User: What surface of ParE, the toxin of a Geodermatophilaceae parDE system, does this antibody Fv cover?

Target: MAVVEFITAVLPDNPLCLSKPLTGPLSGLRSARRGDYRVLIEVDETDRRVLVVRVAHRAHAYRPPLPD

Starting Fv: VH: EVQLVESGGGLIQPGGSLRLSCAASGFKFSSSTMSWVRQAPGKGLEWVSVISPGGHTNYADSVKGRFTISRDNSKNTLYLQMSSLRAEDTAVYYCARKLAMAFRYWGQGTMVTVSS VL: DIQMTQSPFTLSASVGDRVTITCRASQSINSLHNWYQQKPGKAPKLLIYAAGNLKSGVPSRFSGSESGTDFTLTISSLQPEDFATYYCQQSDIFSSTFGQGTKVEIK

A model of the two together, with the target as the first chain:
């Protein structure tokens, strides 16, 4: 299965069930996994939308560009 | 319906302190990333500060050390504590909800004027 | 260090014109680029997020594109209600930078 099919067809139906909330500096975001890919999302419950922040291979997970 | 209502603005002398509030409703405030953005009269937008649901914060260099963002999830309220105010802090201050790295919902702003 | 250069600062155009606003940003692998509209006396509104995605309710005459570090907002056929100031933004999870703004004036 391509990660694109997961993002477009599967994840929108059950975003809270298919993703985990992140903690710490990334709190507010959620992570879903499909194969070797990690998909960072945020849910806009007022528009009923899943907003994709980033799609990354697990080996290249999100790294913040700013110090803190 | 998302509502963000800022309050606490006003006239203050340089060196003074002021606390802004933003009352939030219509969304899950406790799980939301919130931010302050300001706009000096006749000027562009300037990001000021952000706070994650977990309480992690960041600030623009122009306000770092003088401003403190905070939240009270039990009251659905965002705060900005401003101290050591300068004339260049004069601006309309907007409360905004940040979603997927964009400011998707904005309040109407509260005016802070720093003048002798 | 993120720096945004937005041009032009002021643009005069007629109803029906194609309008193009550009923004040059620092290269960043962890950021997204957004566009906002602001009318006098009002709070800004998000138009476009992640370079080319229209926010719900934004007319299809608005579009965004990206080439390297150059980001473009286009209004295909300017309408009277499009008189406003437009801001680009480079944003990540922890911070944000706005361009200086482009005021679009209707002749």
């Amino acid at each position: 299965m391509a990660v694109v099919e997961f993002i477009t067809a599967v994840l929108p139906d059950n975003p809270l069930c298919l993703s985990k909330p992140l903690t710490g500096p990334l709190s507010g975001l959620r992570s879903a996994r499909r194969g070797d890919y990690r998909v960072l999302i945020e849910v806009d419950e007022t528009d009923r939308r899943v907003l994709v922040v980033r799609v990354a291979h697990r080996a290249h997970a999100y790294r913040p560009p700013l110090p803190d | 319906e998302v509502q963000l209502v800022e309050s606490g603005g006003g006239l203050i002398q340089p060196g003074g302190s002021l606390r802004l509030s933003c009352a939030a409703s219509g969304f899950k405030f406790s799980s939301s990333t919130m931010s302050w953005v300001r706009q000096a009269p006749g000027k562009g937008l300037e990001w000021v500060s952000v706070i994650s649901p977990g309480g992690h914060t960041n600030y623009a260099d122009s306000v770092k050390g003088r401003f403190t963002i905070s939240r009270d999830n039990s009251k659905n309220t965002l705060y900005l504590q401003m101290s050591s105010l300068r004339a260049e802090d004069t601006a309309v201050y907007y409360c905004a909800r940040k979603l997927a790295m964009a400011f998707r919902y904005w309040g109407q702003g509260t005016m802070v004027t720093v003048s002798s | 260090d993120i720096q945004m250069t937005q041009s032009p600062f002021t643009l005069s155009a007629s109803v029906g014109d194609r309008v193009t606003i550009t923004c040059r940003a620092s290269q960043s692998i962890n950021s997204l680029h957004n566009w906002y509209q602001q009318k006098p006396g009002k709070a800004p509104k998000l138009l476009i997020y992640a370079a080319g995605n229209l926010k719900s309710g934004v007319p299809s005459r608005f579009s965004g594109s990206e080439s390297g570090t150059d980001f473009t907002l286009t209004i295909s056929s300017l309408q009277p209600e499009d008189f406003a100031t437009y801001y680009c933004q480079q944003s990540d999870i922890f911070s944000s930078t706005f361009g200086q703004g482009t005021k679009v004036e209707i002749k």

Reply: It covers the loop from Gly24 to Leu29, the strands and acidic turn from Glu42 to Arg54, and part of the tail. Antibody residues are marked heavy or light and numbered sequentially along each chain; unmarked residues are the target's. All structures and binding effects here are computed and would need experimental confirmation. The baseline is the best design so far.

User: Heavy Lys98 grazes Glu42, and heavy Arg104 rests on Leu51. Is arginine in place of Lys98, with phenylalanine in place of Arg104, likely to strengthen binding?

Reply: No, it is probably neutral, so the baseline stays. Both new residues keep those contacts. Light Tyr49 gains Leu51 while heavy Tyr105 loses Asp44 and Thr46, changes that may cancel.

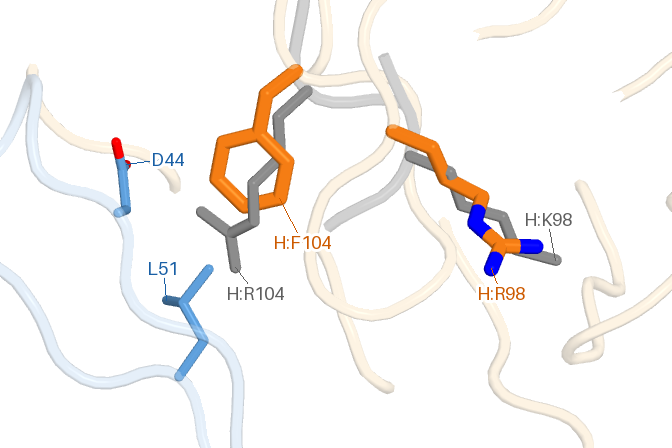
Heavy Arg104 to phenylalanine and Lys98 to arginine near Asp44 and Leu51, with old side chains gray, new ones orange and target residues blue. Here and below, any dashes link polar atoms that lie close in one sampled model; the text follows the consensus of the predictions, so the two can differ.

User: Light Ile93 lies against Leu26, Leu29 and Tyr62. Is weaker binding predicted with arginine in its place and valine in place of heavy Arg104?

Reply: Yes, weaker binding is predicted, and the candidate is dropped. No reliable pose emerges. A charge may suit that hydrophobic patch poorly, though either replacement could be responsible.

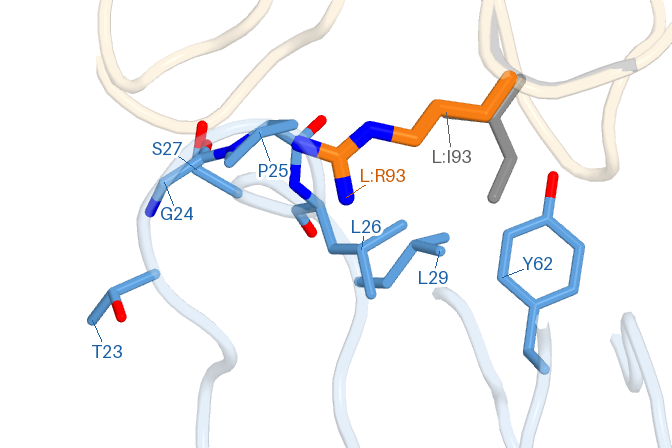
Light Ile93 to arginine, overlaid on the earlier pose near Leu26, Leu29 and Tyr62.

User: Light Asn30 hydrogen-bonds to Arg54 and the Arg63 backbone, and touches Tyr62. Would glycine in its place change binding?

Reply: No, essentially no difference is predicted, and the baseline holds. Glycine makes no lasting contact, suggesting those bonds add little.

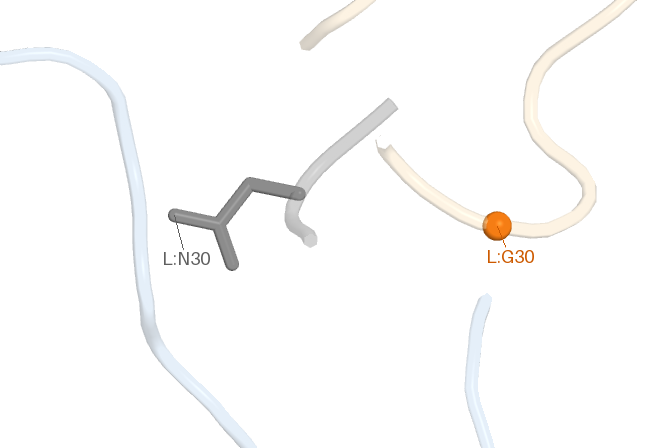
Light Asn30 to glycine, with the old binder overlaid on the new pose and no target residue close enough to draw.

User: Heavy Ser52 hydrogen-bonds to Ser27, and light Ser56 skims Asp47 and Arg49. Would ordering threonine in place of Ser52 and proline in place of Ser56 give me a better binder?

Reply: No, a predicted equivalent, so neither is kept. Threonine retains a hydroxyl and the Ser27 bond. Proline settles against Arg49, while light Asn30 loses its Arg63 bond.

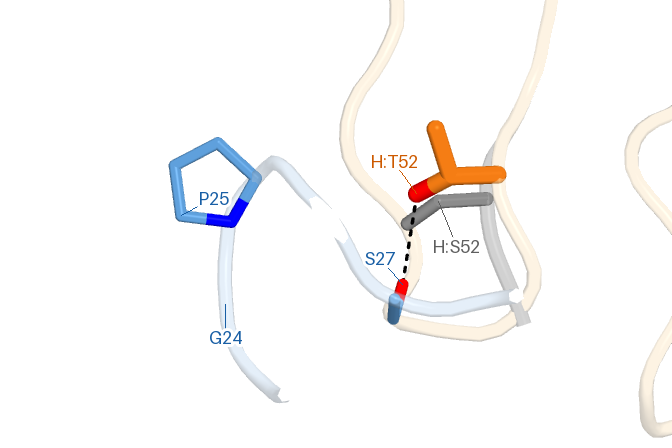
Heavy Ser52 to threonine beside Gly24, Pro25 and Ser27.

User: Light Ser95 has no stable target contact. Does phenylalanine in its place outperform the baseline?

Reply: No, computed performance is on par, and serine stays. The ring finds no steady partner either. Light Asn30 loses its hydrogen bonds and heavy Tyr105 its packing against Asp44, apparently at little cost.

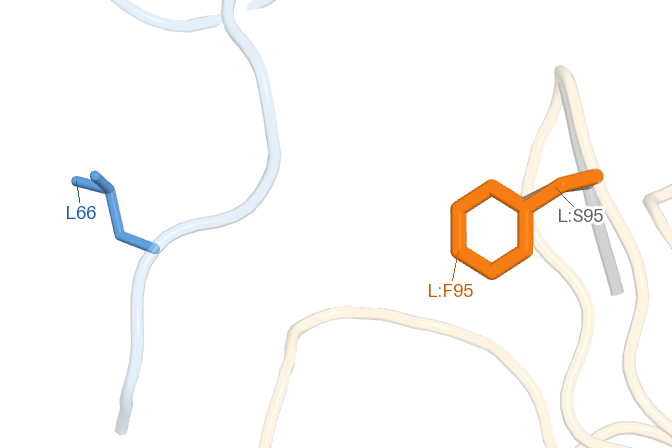
Light Ser95 to phenylalanine near Leu66.

User: Heavy Arg104 leans on Leu51, while light Ser28 holds nothing steadily. Is leucine in place of Arg104, with histidine in place of Ser28, an improvement?

Reply: No, it is a predicted step backward and is set aside. The pose is uncertain. Valine and leucine at heavy 104 both accompany losses while phenylalanine does not, so the site may prefer a long or flat side chain, but none is tested alone.

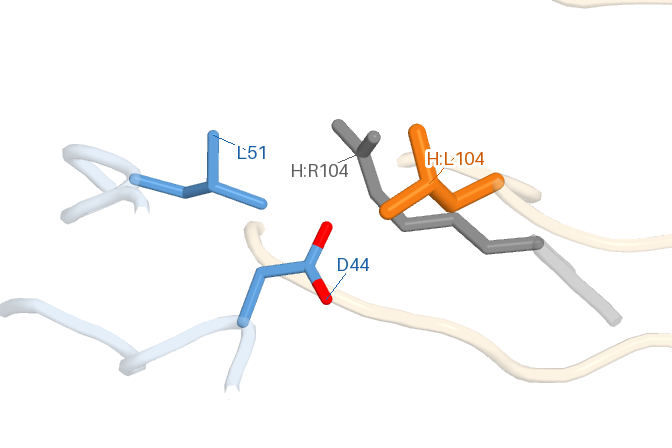
Heavy Arg104 to leucine beside Asp44 and Leu51.

User: Heavy Pro53 sits against Ser27 and Gly28, and heavy Arg97 forms a salt bridge with Glu45. Is tyrosine in place of Pro53, with histidine in place of Arg97, likely to strengthen binding?

Reply: No, it probably weakens it, so the baseline stands. No dependable pose results. Histidine, shorter and mostly uncharged, would struggle to keep the bridge, and tyrosine may crowd the loop.

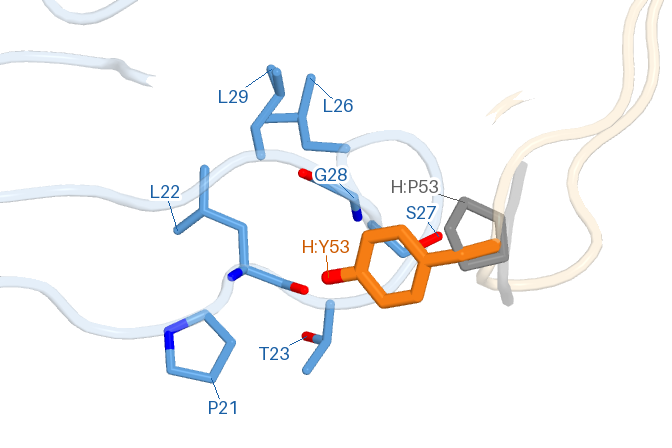
Heavy Pro53 to tyrosine, overlaid on the earlier pose near Leu26, Ser27 and Gly28.

User: Heavy Thr33 just reaches Ser27 and Glu42, and the heavy Gly54 backbone hydrogen-bonds to Ser27. Is weaker binding expected with tryptophan in place of Thr33 and alanine in place of Gly54?

Reply: No, better binding is expected, and this becomes the baseline. Tryptophan covers Pro25 and Leu26 and hydrogen-bonds to the Ser27 backbone, while alanine only brushes Gly24 and Ser27. Light Tyr49 gains Leu51, and light Ile93 gains Val53. The added nonpolar contact plausibly outweighs the hydrogen bonds lost at heavy 52, 54 and 56, though neither replacement is isolated.

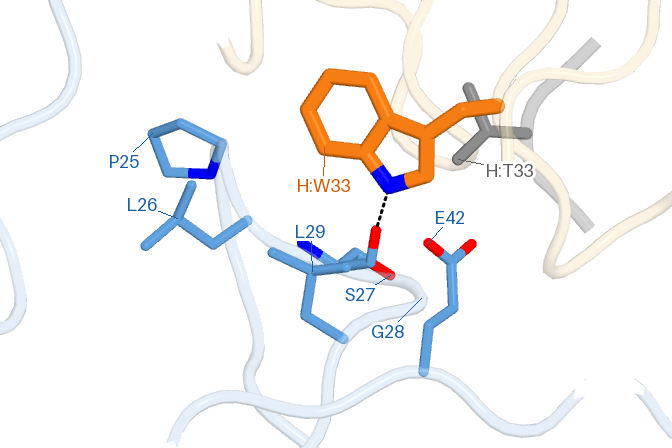
Heavy Thr33 to tryptophan among Pro25, Leu26, Ser27 and Glu42.

User: Heavy Ser31 grazes Gly28, and light Phe94 nestles against Pro25 and Pro65. Would arginine in place of Ser31 and histidine in place of Phe94 change binding?

Reply: Yes, the candidate is predicted to bind far more weakly and is discarded. Its placement is unreliable. Polar histidine may match the prolines less well, or arginine may be too bulky near Gly28.

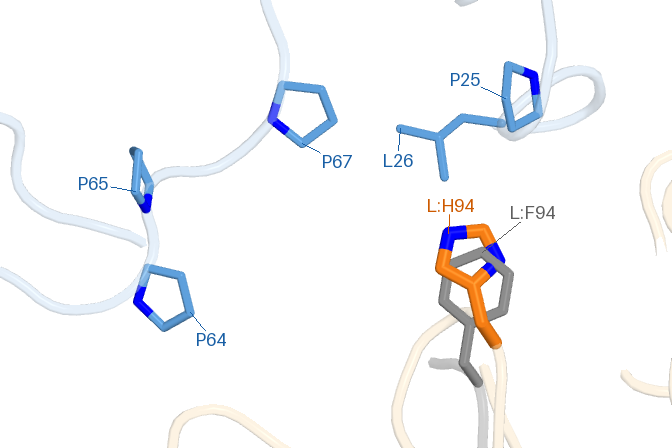
Light Phe94 to histidine near Pro25, Pro64 and Pro65.

User: Heavy Ser52 now only skims Pro25. Would ordering asparagine in its place give me a better binder?

Reply: Yes, a better one by prediction, and it becomes the baseline. Asparagine hydrogen-bonds to the backbone of Gly24 and Pro25, and heavy Pro53 regains contact with Gly28. The amide probably spans a gap that serine's shorter side chain cannot.

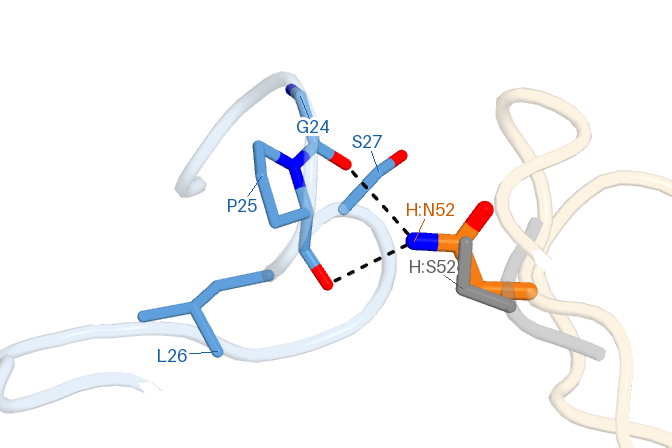
Heavy Ser52 to asparagine beside Gly24, Pro25, Leu26 and Ser27.

User: Light Asn30 now lies against Arg54, with a backbone hydrogen bond. Does glycine in its place outperform this baseline?

Reply: No, modelled performance is again on par, and asparagine stays. Glycine scarcely reaches Arg54, while heavy Tyr105 gains packing against Thr46. The light 30 side chain seems dispensable in both settings.

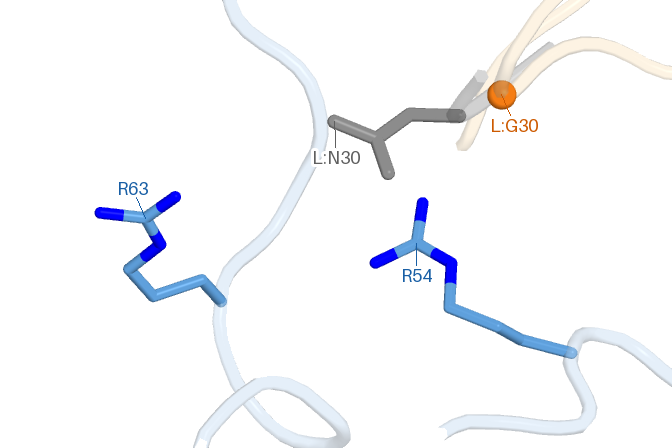
Light Asn30 to glycine near Arg54 and Arg63.

User: Light Leu32 makes glancing contact with Val52 and Val53. Is tyrosine in its place an improvement?

Reply: No, it is predicted to be on par and is not adopted. Tyrosine hydrogen-bonds to both valine backbones and rests on Val53, while light Asn30 loses its packing against Arg54. The contacts do not explain the lack of gain.

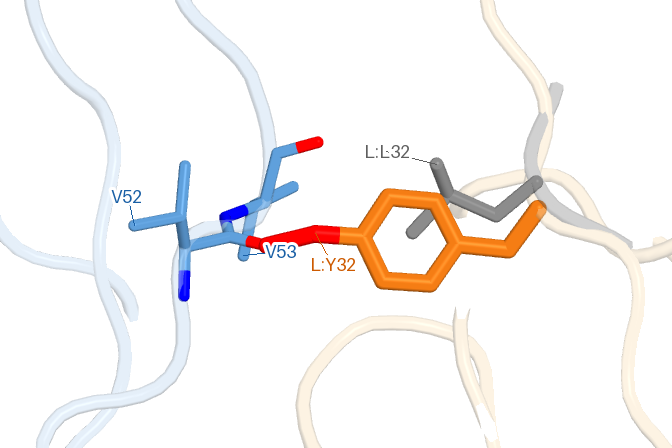
Light Leu32 to tyrosine beside Val52 and Val53.

User: Heavy Ser31 still just reaches Gly28. Is asparagine in its place likely to strengthen binding?

Reply: No, it is probably neutral, so serine remains. Asparagine makes the same faint contact, and light Tyr49 leaves Leu51. The position appears peripheral.

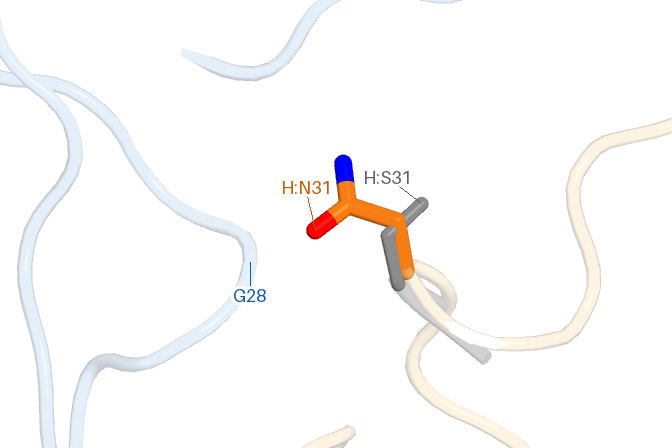
Heavy Ser31 to asparagine near Gly28.

User: Heavy Leu99 presses against Glu42 and Asp44, and light Tyr49 against Leu51. Is weaker binding predicted with methionine in place of Leu99 and leucine in place of Tyr49?

Reply: Yes, weaker binding is predicted, so neither is kept. Methionine trades Glu42 for Leu51, and the new leucine has no steady contact. Heavy Val2, Lys28 and Tyr105 lose contacts with Thr46, Glu45 and Asp44, respectively, suggesting a looser grip on the acidic turn.

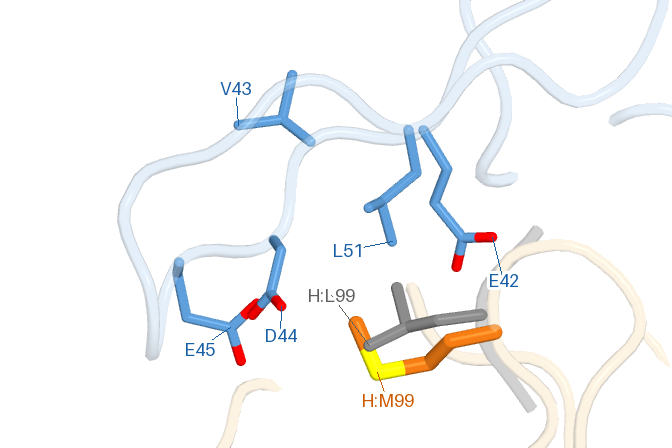
Heavy Leu99 to methionine near Glu42, Asp44 and Leu51.

User: Heavy Ala100 touches Leu51 and bonds to Glu42 through its backbone, and light Asp92 forms a salt bridge with Arg54. Would tryptophan in place of Ala100 and leucine in place of Asp92 change binding?

Reply: Yes, far weaker binding is predicted, and the baseline stays. No trustworthy pose emerges. Tryptophan may not fit against the strands, and leucine cannot form the salt bridge; either could matter.

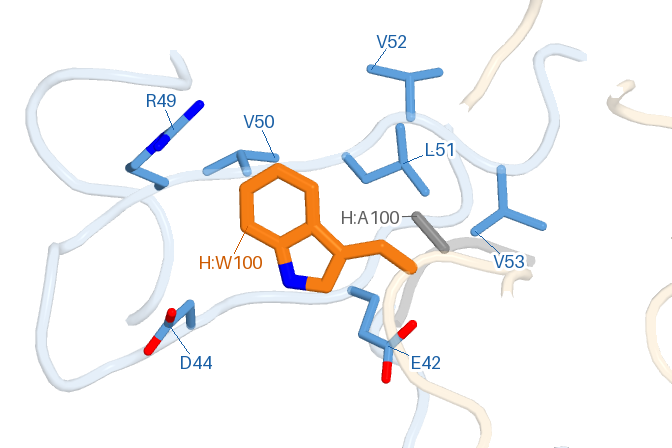
Heavy Ala100 to tryptophan beside Glu42, Leu51 and Val53.

User: Would ordering asparagine in place of light Leu32, which skims Val52 and Val53, give me a better binder?

Reply: No, an equivalent one is expected, so leucine stays. Asparagine holds no lasting contact. With tyrosine also neutral, this position seems to contribute little.

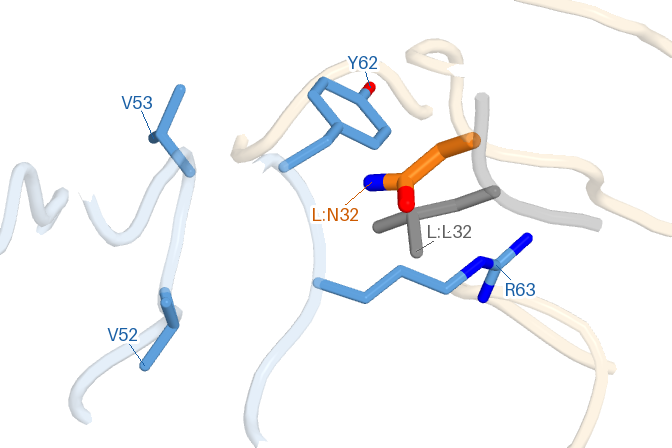
Light Leu32 to asparagine near Val52, Val53, Tyr62 and Arg63.

User: Heavy Phe27 brushes Glu45 and Thr46, and heavy Ser31 brushes Gly28. Does arginine in place of Phe27, with threonine in place of Ser31, outperform the baseline?

Reply: No, it is predicted to fall far short and is dropped. The pose shifts, neither new residue holds the target, and heavy Val2, Lys28 and Leu99 lose contacts with the acidic turn. Phenylalanine here commonly supports the antibody's first heavy loop, so its loss is a plausible but unproven cause.

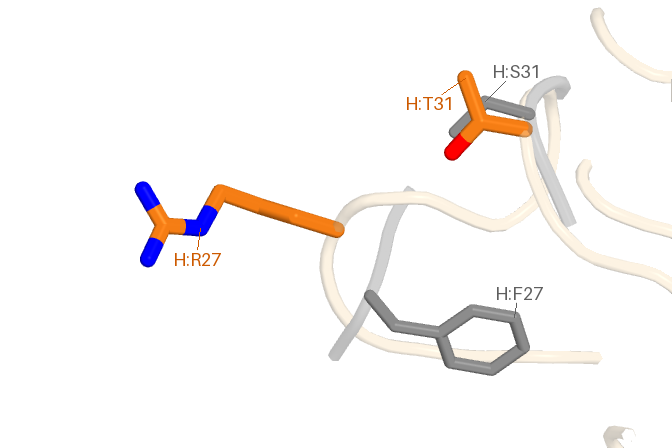
Heavy Phe27 to arginine and Ser31 to threonine, with the old binder overlaid on the new pose and no target residue close enough to draw.

User: Heavy His56 lies over Gly24 and Pro25, and light Ile93 meets Leu26, Val53 and Pro65. Is tyrosine in place of His56, with leucine in place of Ile93, an improvement?

Reply: Yes, a predicted improvement, and both carry forward. Tyrosine covers the same residues, while leucine contacts Leu29 and Pro65. Light Lys55 gains a salt bridge with Asp47, and heavy Tyr105 packs against Thr46. A broader ring and a differently branched side chain may fit better, but their contributions cannot be separated.

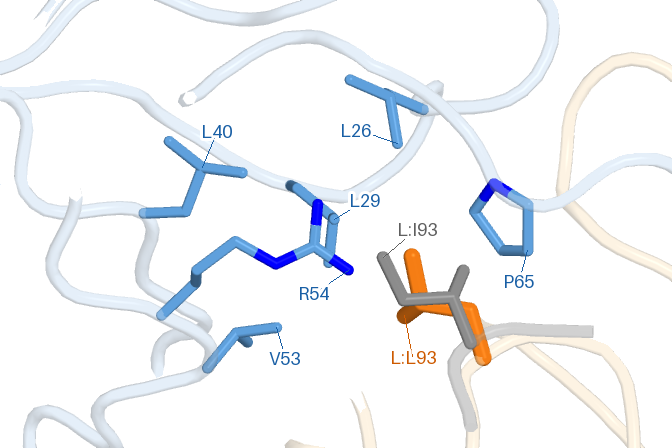
Light Ile93 to leucine among Leu26, Leu29, Val53 and Pro65.

User: Which design is best overall?

Reply: That last candidate, which adds heavy Trp33, Asn52, Ala54 and Tyr56 and light Leu93 to the start. It is predicted to bind far better than the starting Fv, with moderate confidence in the modelled interface.

Final Fv: VH: EVQLVESGGGLIQPGGSLRLSCAASGFKFSSSWMSWVRQAPGKGLEWVSVINPAGYTNYADSVKGRFTISRDNSKNTLYLQMSSLRAEDTAVYYCARKLAMAFRYWGQGTMVTVSS VL: DIQMTQSPFTLSASVGDRVTITCRASQSINSLHNWYQQKPGKAPKLLIYAAGNLKSGVPSRFSGSESGTDFTLTISSLQPEDFATYYCQQSDLFSSTFGQGTKVEIK

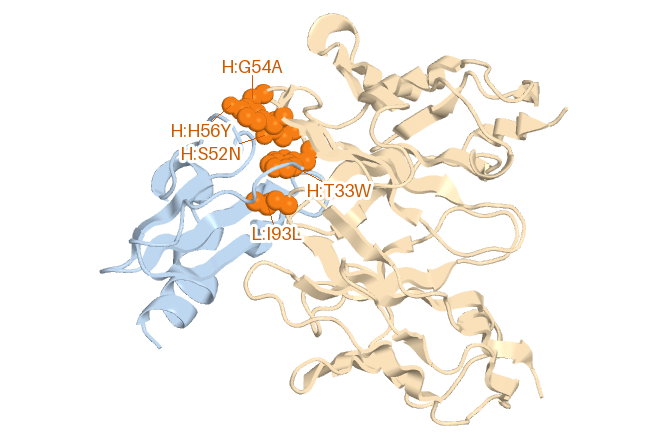
The final complex, with the target pale blue, the binder pale orange and side chains that differ from the start as orange spheres.

User: What does this target want from a binder?

Reply: The predictions favor close coverage of the Gly24 to Leu29 loop, with aromatic rings at heavy 33 and 56 and an amide at heavy 52 to bond with its backbone. Only that asparagine shows a gain when tested alone. They also favor nonpolar side chains at light 93 and 94, against Leu29, Pro25 and Pro65.

Along the strands and acidic turn, the favored design keeps a small residue at heavy 100, leucine at heavy 99 and tyrosine at heavy 105. Positive charges complement the turn: heavy Arg97 pairs with Glu45, heavy Arg104 with Asp44 and Asp47, and light Lys55 with Asp47.

Light 30, 32 and 95 and heavy 31 offer no predicted gain from the replacements tried. The predicted losses all involve paired replacements, so the warnings are tentative: avoid bulk at heavy 53 and 100, valine or leucine at heavy 104, charged or polar residues at light 93 and 94, and removing heavy Phe27, heavy Arg97 or light Asp92.